The target is bacterial 5-hydroxyisourate hydrolase: MAGRLTTHVLDTVHGTPASGVAVTLCDQDGNEIASGTTNADGRLDGPILDGDTFLPGRYTLEFGAGDYFRRVGLDLPEPAFLDVVVIAFGIADASSHYHVPLLISPYSYSTYRGS

The starting nanobody, numbered sequentially along its chain: EVQLVESGGGLVQPGRSLTLSCAASGFTNNVILRGWYRQAPGKQRELVAAIVNGRILYADSVKGRFTISRDNAKNSIYLQMNSLRPEDTALYYCAALVDRDDDAEWYWGQGTQVTVSS

The predicted pose of the binder on its target:
């Protein structure tokens, strides 16, 4: 199977998928490569990166956590402590699936390389 | 099949203590989160306490009063609830978040009722 980059955003405060979270993928120079908004299951409707553009390199994913929590009714300070969550990661093997899930709460997040 | 079974709920007076237990079975993949959530009538389900990748999180409303613990030999988690208040009244759910391929899936128990009233 060809390599691809996917994510899954989960709301640990409510124990639900995090729907409507803005997700942006940037290269190491800060150029936006791709973006999307999580669906009802907390996923993008497909890989955020695949095909000819899925290449080894250093990347960042940016998640609009603060906007999400305000939309679902939490009263957060301005700016939110975790307003945009940024995960820097590397892709070494363009034939592999890289899954980068994110568990968010207003003052904590957790990520890992998914299987 | 993942199964989560809660026990230990009941009616208690304010200021008293209660311990909830959750036994789990059927995990075939990495478990990312084990925890307790609660839902009071007319409110959204909310986190009470969780163990997420080895770190413990508590809701602000229960810090200092509630303690989550884990017994790996029994595949169980516990919630020790001290200094209970009427606002702790809710249906308490045991939860697990399990990592599967390019997905993560929530599993829930059926809930155990905790009622705190004089």
């Amino acid at each position: 199977m060809a390599g691809r980059l996917t994510t899954h955003v989960l709301d640990t405060v409510h124990g639900t998928p995090a729907s409507g979270v803005a997700v942006t993928l940037c290269d190491q120079d800060g150029n936006e490569i791709a973006s999307g908004t999580t669906n009802a299951d907390g996923r993008l409707d497909g890989p955020i990166l695949d095909g000819d553009t899925f290449l080894p390199g250093r990347y960042t994913l940016e998640f609009g956590a603060g906007d999400y929590f305000r939309r679902v009714g939490l009263d957060l300070p301005e700016p939110a402590f975790l307003d945009v969550v940024v995960i820097a990661f590397g892709i070494a093997d363009a034939s592999s699936h890289y899954h980068v899930p994110l568990l968010i709460s207003p003052y904590s997040y957790s990520t890992y390389r998914g299987s | 099949e993942v199964q989560l079974v809660e026990s230990g709920g009941g009616l208690v007076q304010p200021g008293r203590s209660l311990t909830l237990s959750c036994a789990a079975s059927g995990f075939t993949n990495n478990v990312i989160l084990r925890g307790w959530y609660r839902q009071a009538p007319g409110k959204q389900r909310e986190l009470v306490a969780a163990i997420v990748n080895g770190r413990i999180l508590y809701a602000d409303s229960v810090k200092g009063r509630f303690t989550i613990s884990r017994d790996n030999a029994k595949n169980s988690i516990y919630l020790q609830m001290n200094s209970l208040r009427p606002e702790d009244t809710a249906l308490y759910y045991c939860a697990a978040l399990v990592d599967r391929d390019d997905d993560a899936e929530w599993y829930w128990g059926q809930g155990t009722q905790v009622t705190v009233s004089s």

All structures and outcomes here are computed predictions, not measurements.

The first variant makes Ala104→Thr and Trp106→Gln in the nanobody's CDR3. The Ala104 backbone hydrogen-bonds to target His8, and Trp106 lies against target Gly15 and Thr16. Relative to the starting parent, predicted binding is about unchanged. Thr104 meets target Leu10 and bonds to Tyr112, while Gln106 bonds to the Gly15 backbone, perhaps offsetting the lost ring packing. Neither mutation is kept.

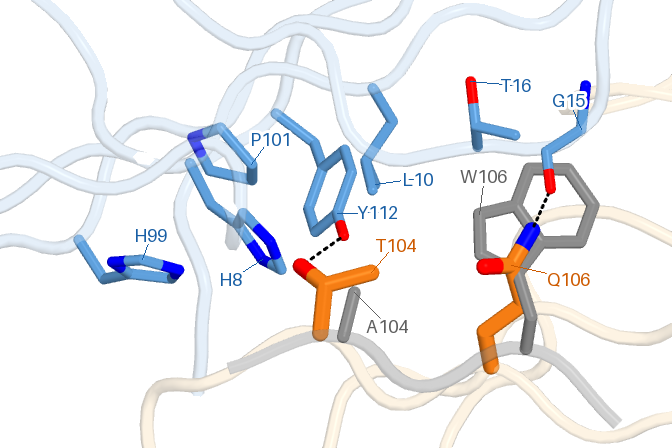
Ala104→Thr and Trp106→Gln near target His8, Gly15 and Tyr112, with old side chains gray, new ones orange and the target blue. Throughout, dashed lines are the polar contacts of just the one model drawn; only those that persist from model to model count as bonds in the text.

Next comes Asp101→Asn, at a CDR3 residue that only grazes target Ser115. With this mutation, predicted binding improves greatly, and the variant becomes the parent. Asn101 makes no steady contact, but its neighbors rearrange: Asp99 bonds to target Tyr112 instead of Ser115, and Asp102 trades a salt bridge with target Arg4 for the Ser115 backbone. Removing one charge from an acidic loop may ease repulsion and let it settle differently.

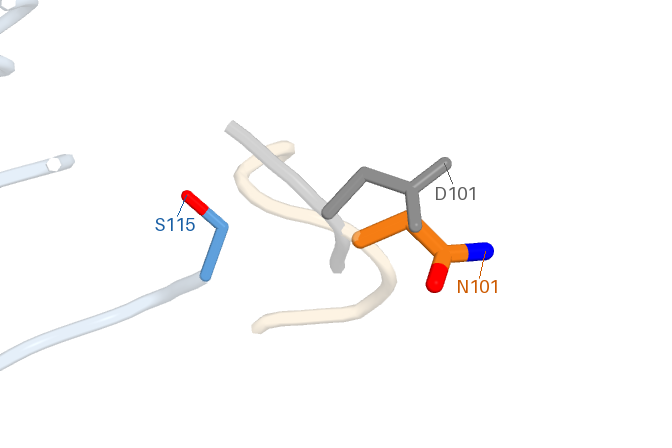
Asp101→Asn beside target Ser115.

Asn53→Leu in CDR2 comes with Asp102→Asn and Ala104→Leu. Asn53 bonds to target Ser110, Asp102 engages target Arg43, His97, His99 and Ser115, and Ala104 now touches target Leu10. The combination is predicted to be favorable for binding and is carried forward. Leu53 only brushes the target and Asn102 loses the His97 bond, but Leu104 spreads over target His8, Leu10 and Pro101. Better coverage of that largely nonpolar patch is a plausible reason, though no mutation is isolated.

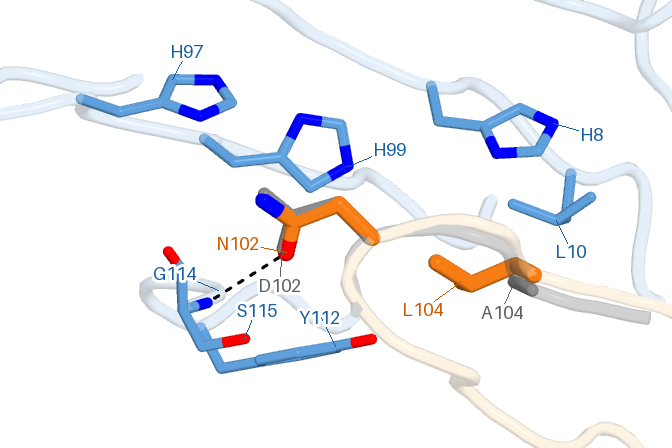
Asp102→Asn and Ala104→Leu near target His8, Leu10, His97 and His99.

Leu33→Tyr enlarges a CDR1 residue that just reaches target Thr12. Per the model, it probably impairs recognition severely, so the parent stays. Tyr33 contacts target Thr12 and Leu103, but binder Ile32 loses Leu103, framework Tyr37 loses target His14, and framework Leu47 loses its backbone bond to target Val13. The ring seems to wedge neighboring contacts apart.

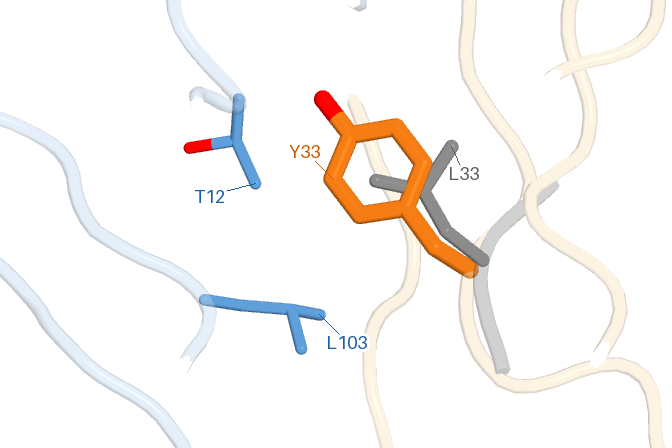
Leu33→Tyr beside target Thr12 and Leu103.

Another variant combines Leu33→Val, Leu104→Phe and Trp106→Tyr. Leu33 skims target Thr12, Leu104 covers the target's Leu10 patch, and Trp106 rests on target Gly15 and Thr16, bonding to the latter's backbone. Relative to the parent, predicted binding deteriorates sharply, and the variant is dropped. Phe104 adds target Tyr112, but Tyr106 lacks the backbone bond, binder Ile32 and Leu97 leave target Leu103, and binder Asp99 stops packing against Tyr112. Crowding by Phe104 is one possible cause.

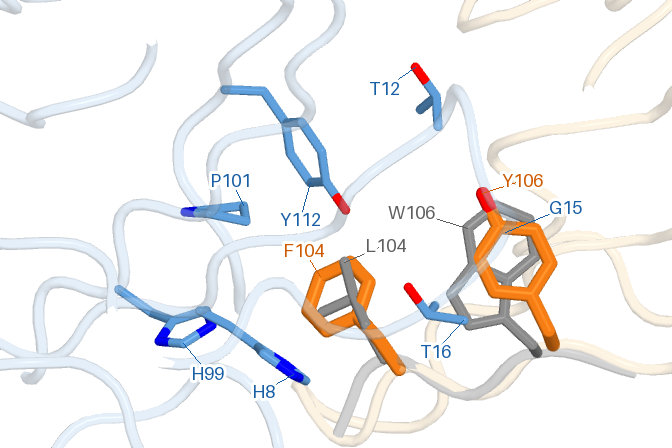
Leu104→Phe and Trp106→Tyr near target Gly15, Thr16, Pro101 and Tyr112.

Asp99→Leu and Asn102→Val are then tried with Trp106→Tyr. Asp99 bonds to target Tyr112, Asn102 to target Arg43 and Ser115, and Trp106 to target Thr16. With these mutations, modelled binding weakens greatly, and none is kept. Leu99 lies against target Tyr112 and Gly114, Val102 meets target His97 and His99, and Tyr106 covers target Leu10 and Gly15. The new contacts apparently cannot repay the lost hydrogen bonds.

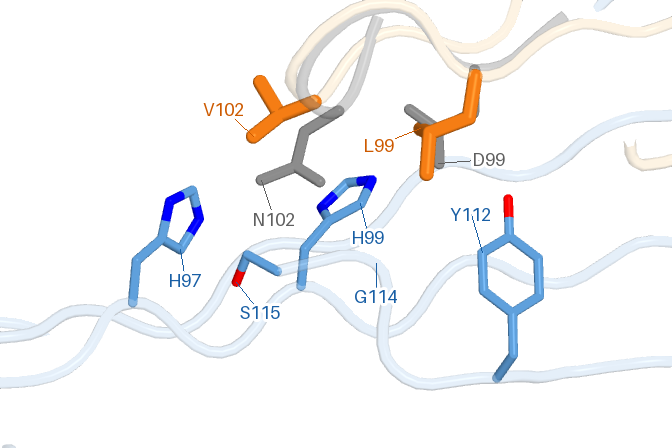
Asn102→Val and Asp99→Leu near target His97, His99, Tyr112 and Ser115.

Leu57→Glu changes a CDR2 residue that grazes target Ser108, while Trp106→Phe shrinks the ring over target Gly15 and Thr16. The pair is computed to favor binding and gives the new parent. Glu57 hydrogen-bonds to Ser108, and Phe106 keeps both packing partners and adds target Leu10, although the backbone bond goes. Either a polar partner for the serine or a better-fitting ring could explain the gain.

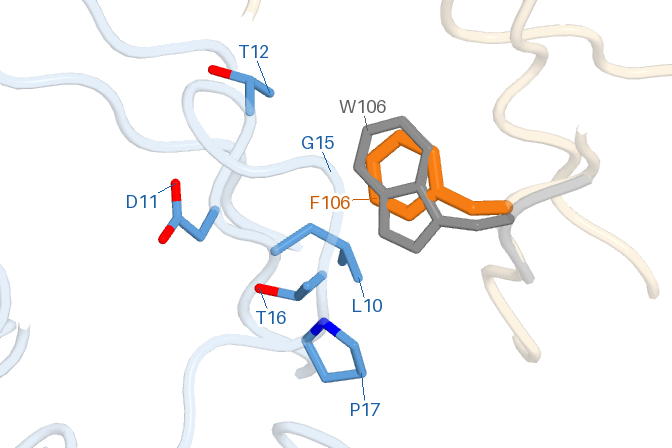
Trp106→Phe near target Leu10, Gly15 and Thr16.

Ile32→Val, Ile56→Pro and Val98→Ile alter one residue in each CDR. Only Ile32 has steady contacts, with target Leu103 and Tyr112. The model suggests that recognition probably stays intact, and the parent is retained. Val32 reaches the same partners, and the other two still make no lasting contact, which likely explains the indifference.

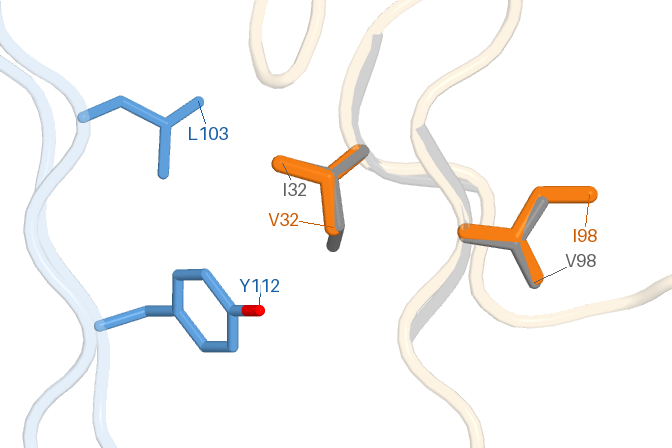
Ile32→Val and Val98→Ile with target Leu103 and Tyr112.

Within CDR3, Leu97→Val joins Asn102→Phe and Phe106→Tyr. Leu97 spans target Leu10 and Leu103, Asn102 bonds to target Arg43, His99 and Ser115, and Phe106 covers target Leu10, Gly15 and Thr16. Against the parent, predicted binding deteriorates greatly, so the variant is discarded. Both new rings find contacts, but Val97 falls short of Leu103, Phe102 loses Arg43, and binder Leu104 leaves target Leu10 and Pro101. Disrupted hydrophobic packing may be the cost, with no single culprit established.

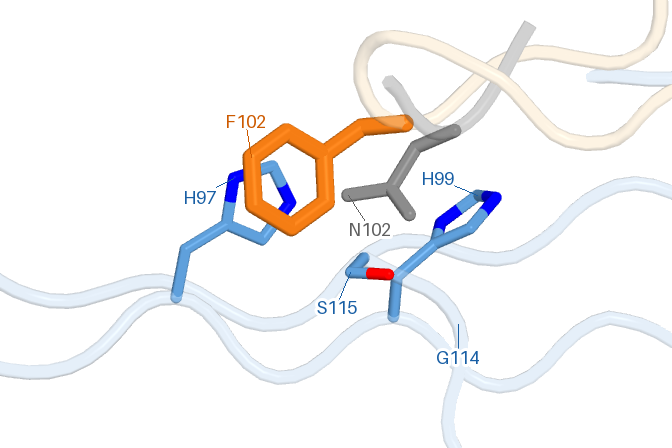
Asn102→Phe among target His97, His99, Gly114 and Ser115.

Leu53→Tyr is paired with Phe106→Ser. Leu53 brushes target Ser110 and Tyr112, whereas Phe106 sits on target Leu10, Gly15 and Thr16. With this pair, binding is expected to weaken greatly, and the parent stands. Tyr53 leans on Tyr112, but Ser106 holds nothing steadily, and binder Asn102 and Leu104 lose target Gly114 and Pro101, respectively. Losing the ring at 106 is the likelier cause.

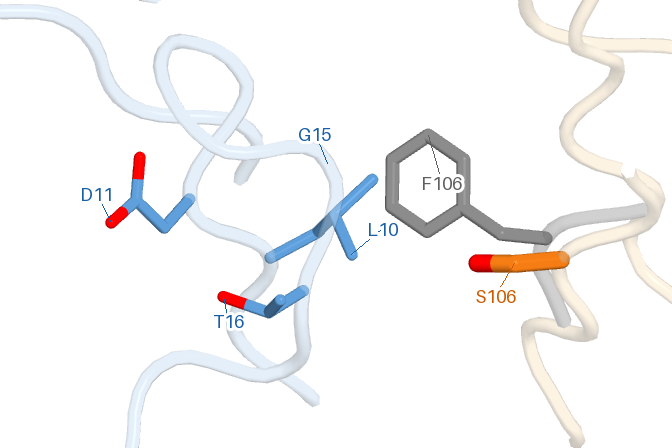
Phe106→Ser near target Leu10, Gly15 and Thr16.

Arg34→Met and Asp103→Asn each remove a charge. Arg34 in CDR1 has no steady target contact, while Asp103 forms a salt bridge with target Arg43. The pair is predicted to be neutral for binding and is not adopted. Met34 stays uninvolved, and Asn103 hydrogen-bonds to Arg43, apparently an adequate replacement.

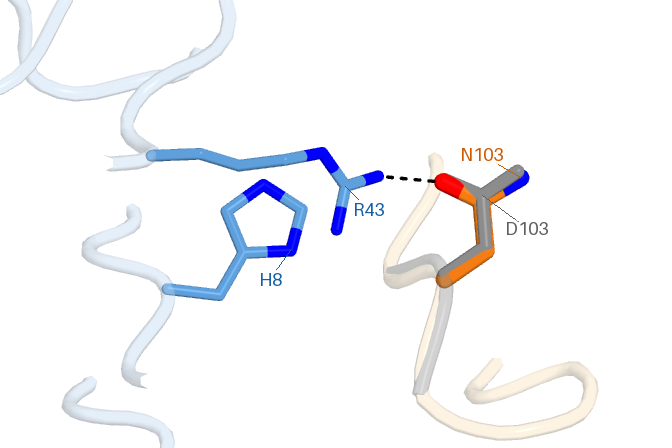
Asp103→Asn beside target His8 and Arg43.

Ile32→Val returns with Val52→Ile in CDR2. Ile32 touches target Leu103 and Tyr112, and Val52 skims target Leu103 and Ser110. Per the model, recognition is probably preserved, and the parent remains. Val32 loses Leu103, while Ile52 gains target Thr12 and binder Leu53 settles against Tyr112, small shifts that may cancel.

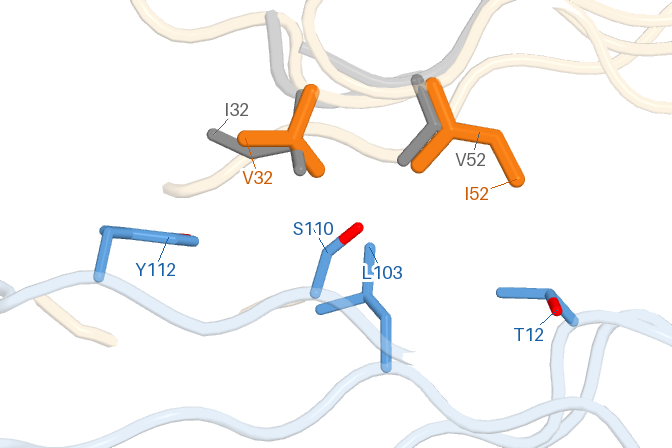
Ile32→Val and Val52→Ile near target Thr12, Leu103 and Tyr112.

Ile32→Val is also combined with Leu104→Pro. Ile32 contacts target Leu103 and Tyr112, and Leu104 contacts target Leu10 and Pro101. Compared with the parent, computed binding falls steeply, and both mutations are dropped. Val32 keeps its partners, but Pro104 trades Pro101 for target His8, and binder Asn102 loses its backbone bond to target His99. Since Val32 is tolerated in other variants, proline probably does the damage by constraining the loop.

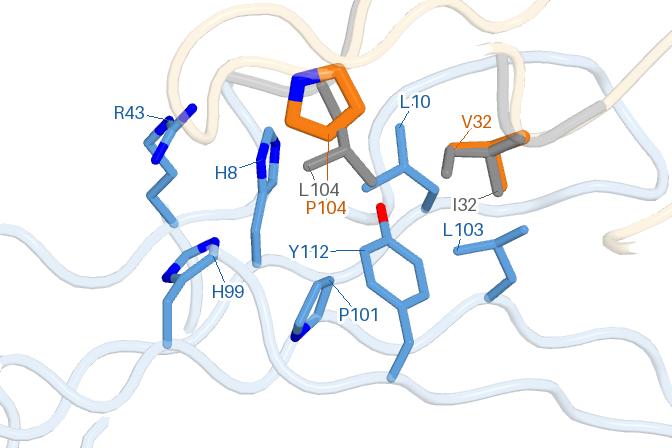
Leu104→Pro and Ile32→Val near target His8, Leu10, Pro101 and Leu103.

Asp103→Asn alone replaces the salt-bridge partner of target Arg43. With it, predicted binding holds steady, and the parent keeps its aspartate. Asn103 again hydrogen-bonds to Arg43, suggesting that a polar partner suffices without the charge.

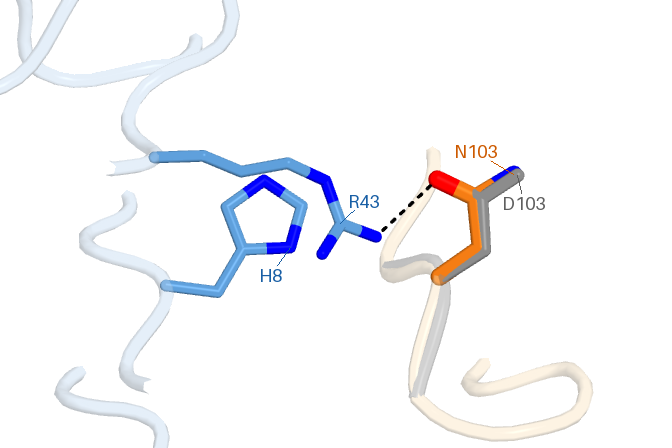
Asp103→Asn with target His8 and Arg43.

Val52→Tyr accompanies Leu97→Asp. Val52 lightly touches target Leu103 and Ser110, and Leu97 nestles against target Leu10 and Leu103. The pair is predicted to be highly unfavorable for binding and is rejected. The nanobody cannot be placed reliably, so no contacts explain the result. Burying a carboxylate against leucines should be costly, but the tyrosine might also clash.

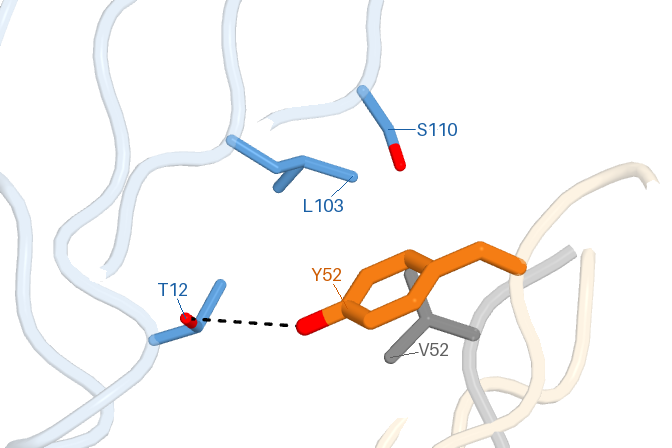
Val52→Tyr with target Thr12, Leu103 and Ser110.

Ile32→Val, Asn102→Asp and Asp103→Asn come together. Ile32 meets target Leu103 and Tyr112, Asn102 bonds to target Arg43, His99 and Ser115, and Asp103 pairs with Arg43. In the model, they probably leave recognition intact, and the parent is unchanged. Val32 loses Leu103 and Asn103 bonds to Arg43. Asp102 gives up target Arg43 and Gly114 but gains His97 and keeps His99 and Ser115, apparently an even exchange.

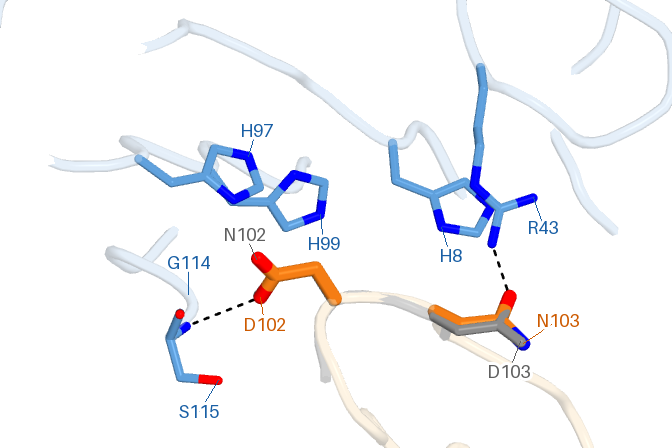
Asn102→Asp and Asp103→Asn near target Arg43, His97, His99 and Ser115.

The best design carries Asn53→Leu, Leu57→Glu, Asp101→Asn, Asp102→Asn, Ala104→Leu and Trp106→Phe. It is predicted to bind far better than the start, with a confidently modelled interface.

Its sequence is: EVQLVESGGGLVQPGRSLTLSCAASGFTNNVILRGWYRQAPGKQRELVAAIVLGRIEYADSVKGRFTISRDNAKNSIYLQMNSLRPEDTALYYCAALVDRNNDLEFYWGQGTQVTVSS

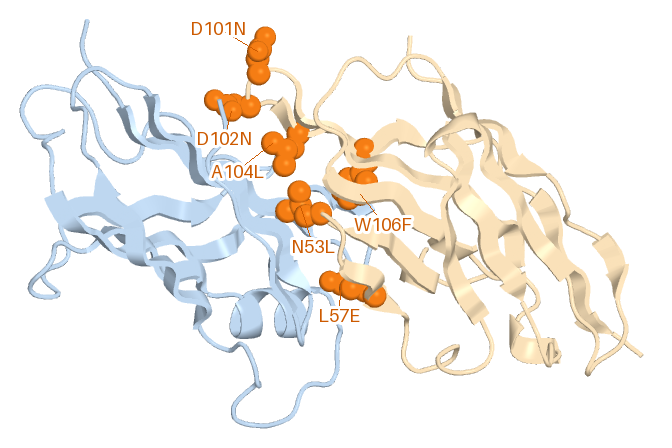
The final complex, with the target pale blue, the binder pale orange and side chains that differ from the start as orange spheres.

The predictions favor a binder that covers target Leu10, Pro101 and Leu103 with aliphatic side chains: leucine at 97 and 104, and isoleucine or valine at 32. The target stretch from Thr12 to Thr16 is held by binder Leu33 and Phe106 together with framework Tyr37, Gln44, Leu47 and Trp108, though those framework positions are never varied.

Around this core they favor polar partners: Glu57 for target Ser108, Asp99 for target Tyr112, asparagine or aspartate at 102 for target His99 and Ser115, and either of those at 103 for target Arg43. Asparagine in place of aspartate at binder position 101 is the clearest single gain. The clearest thing to avoid is tyrosine at 33. Proline at 104, serine or tyrosine at 106, valine or aspartate at 97 and hydrophobic residues at 102 also accompany large predicted losses, although each appears only alongside other mutations.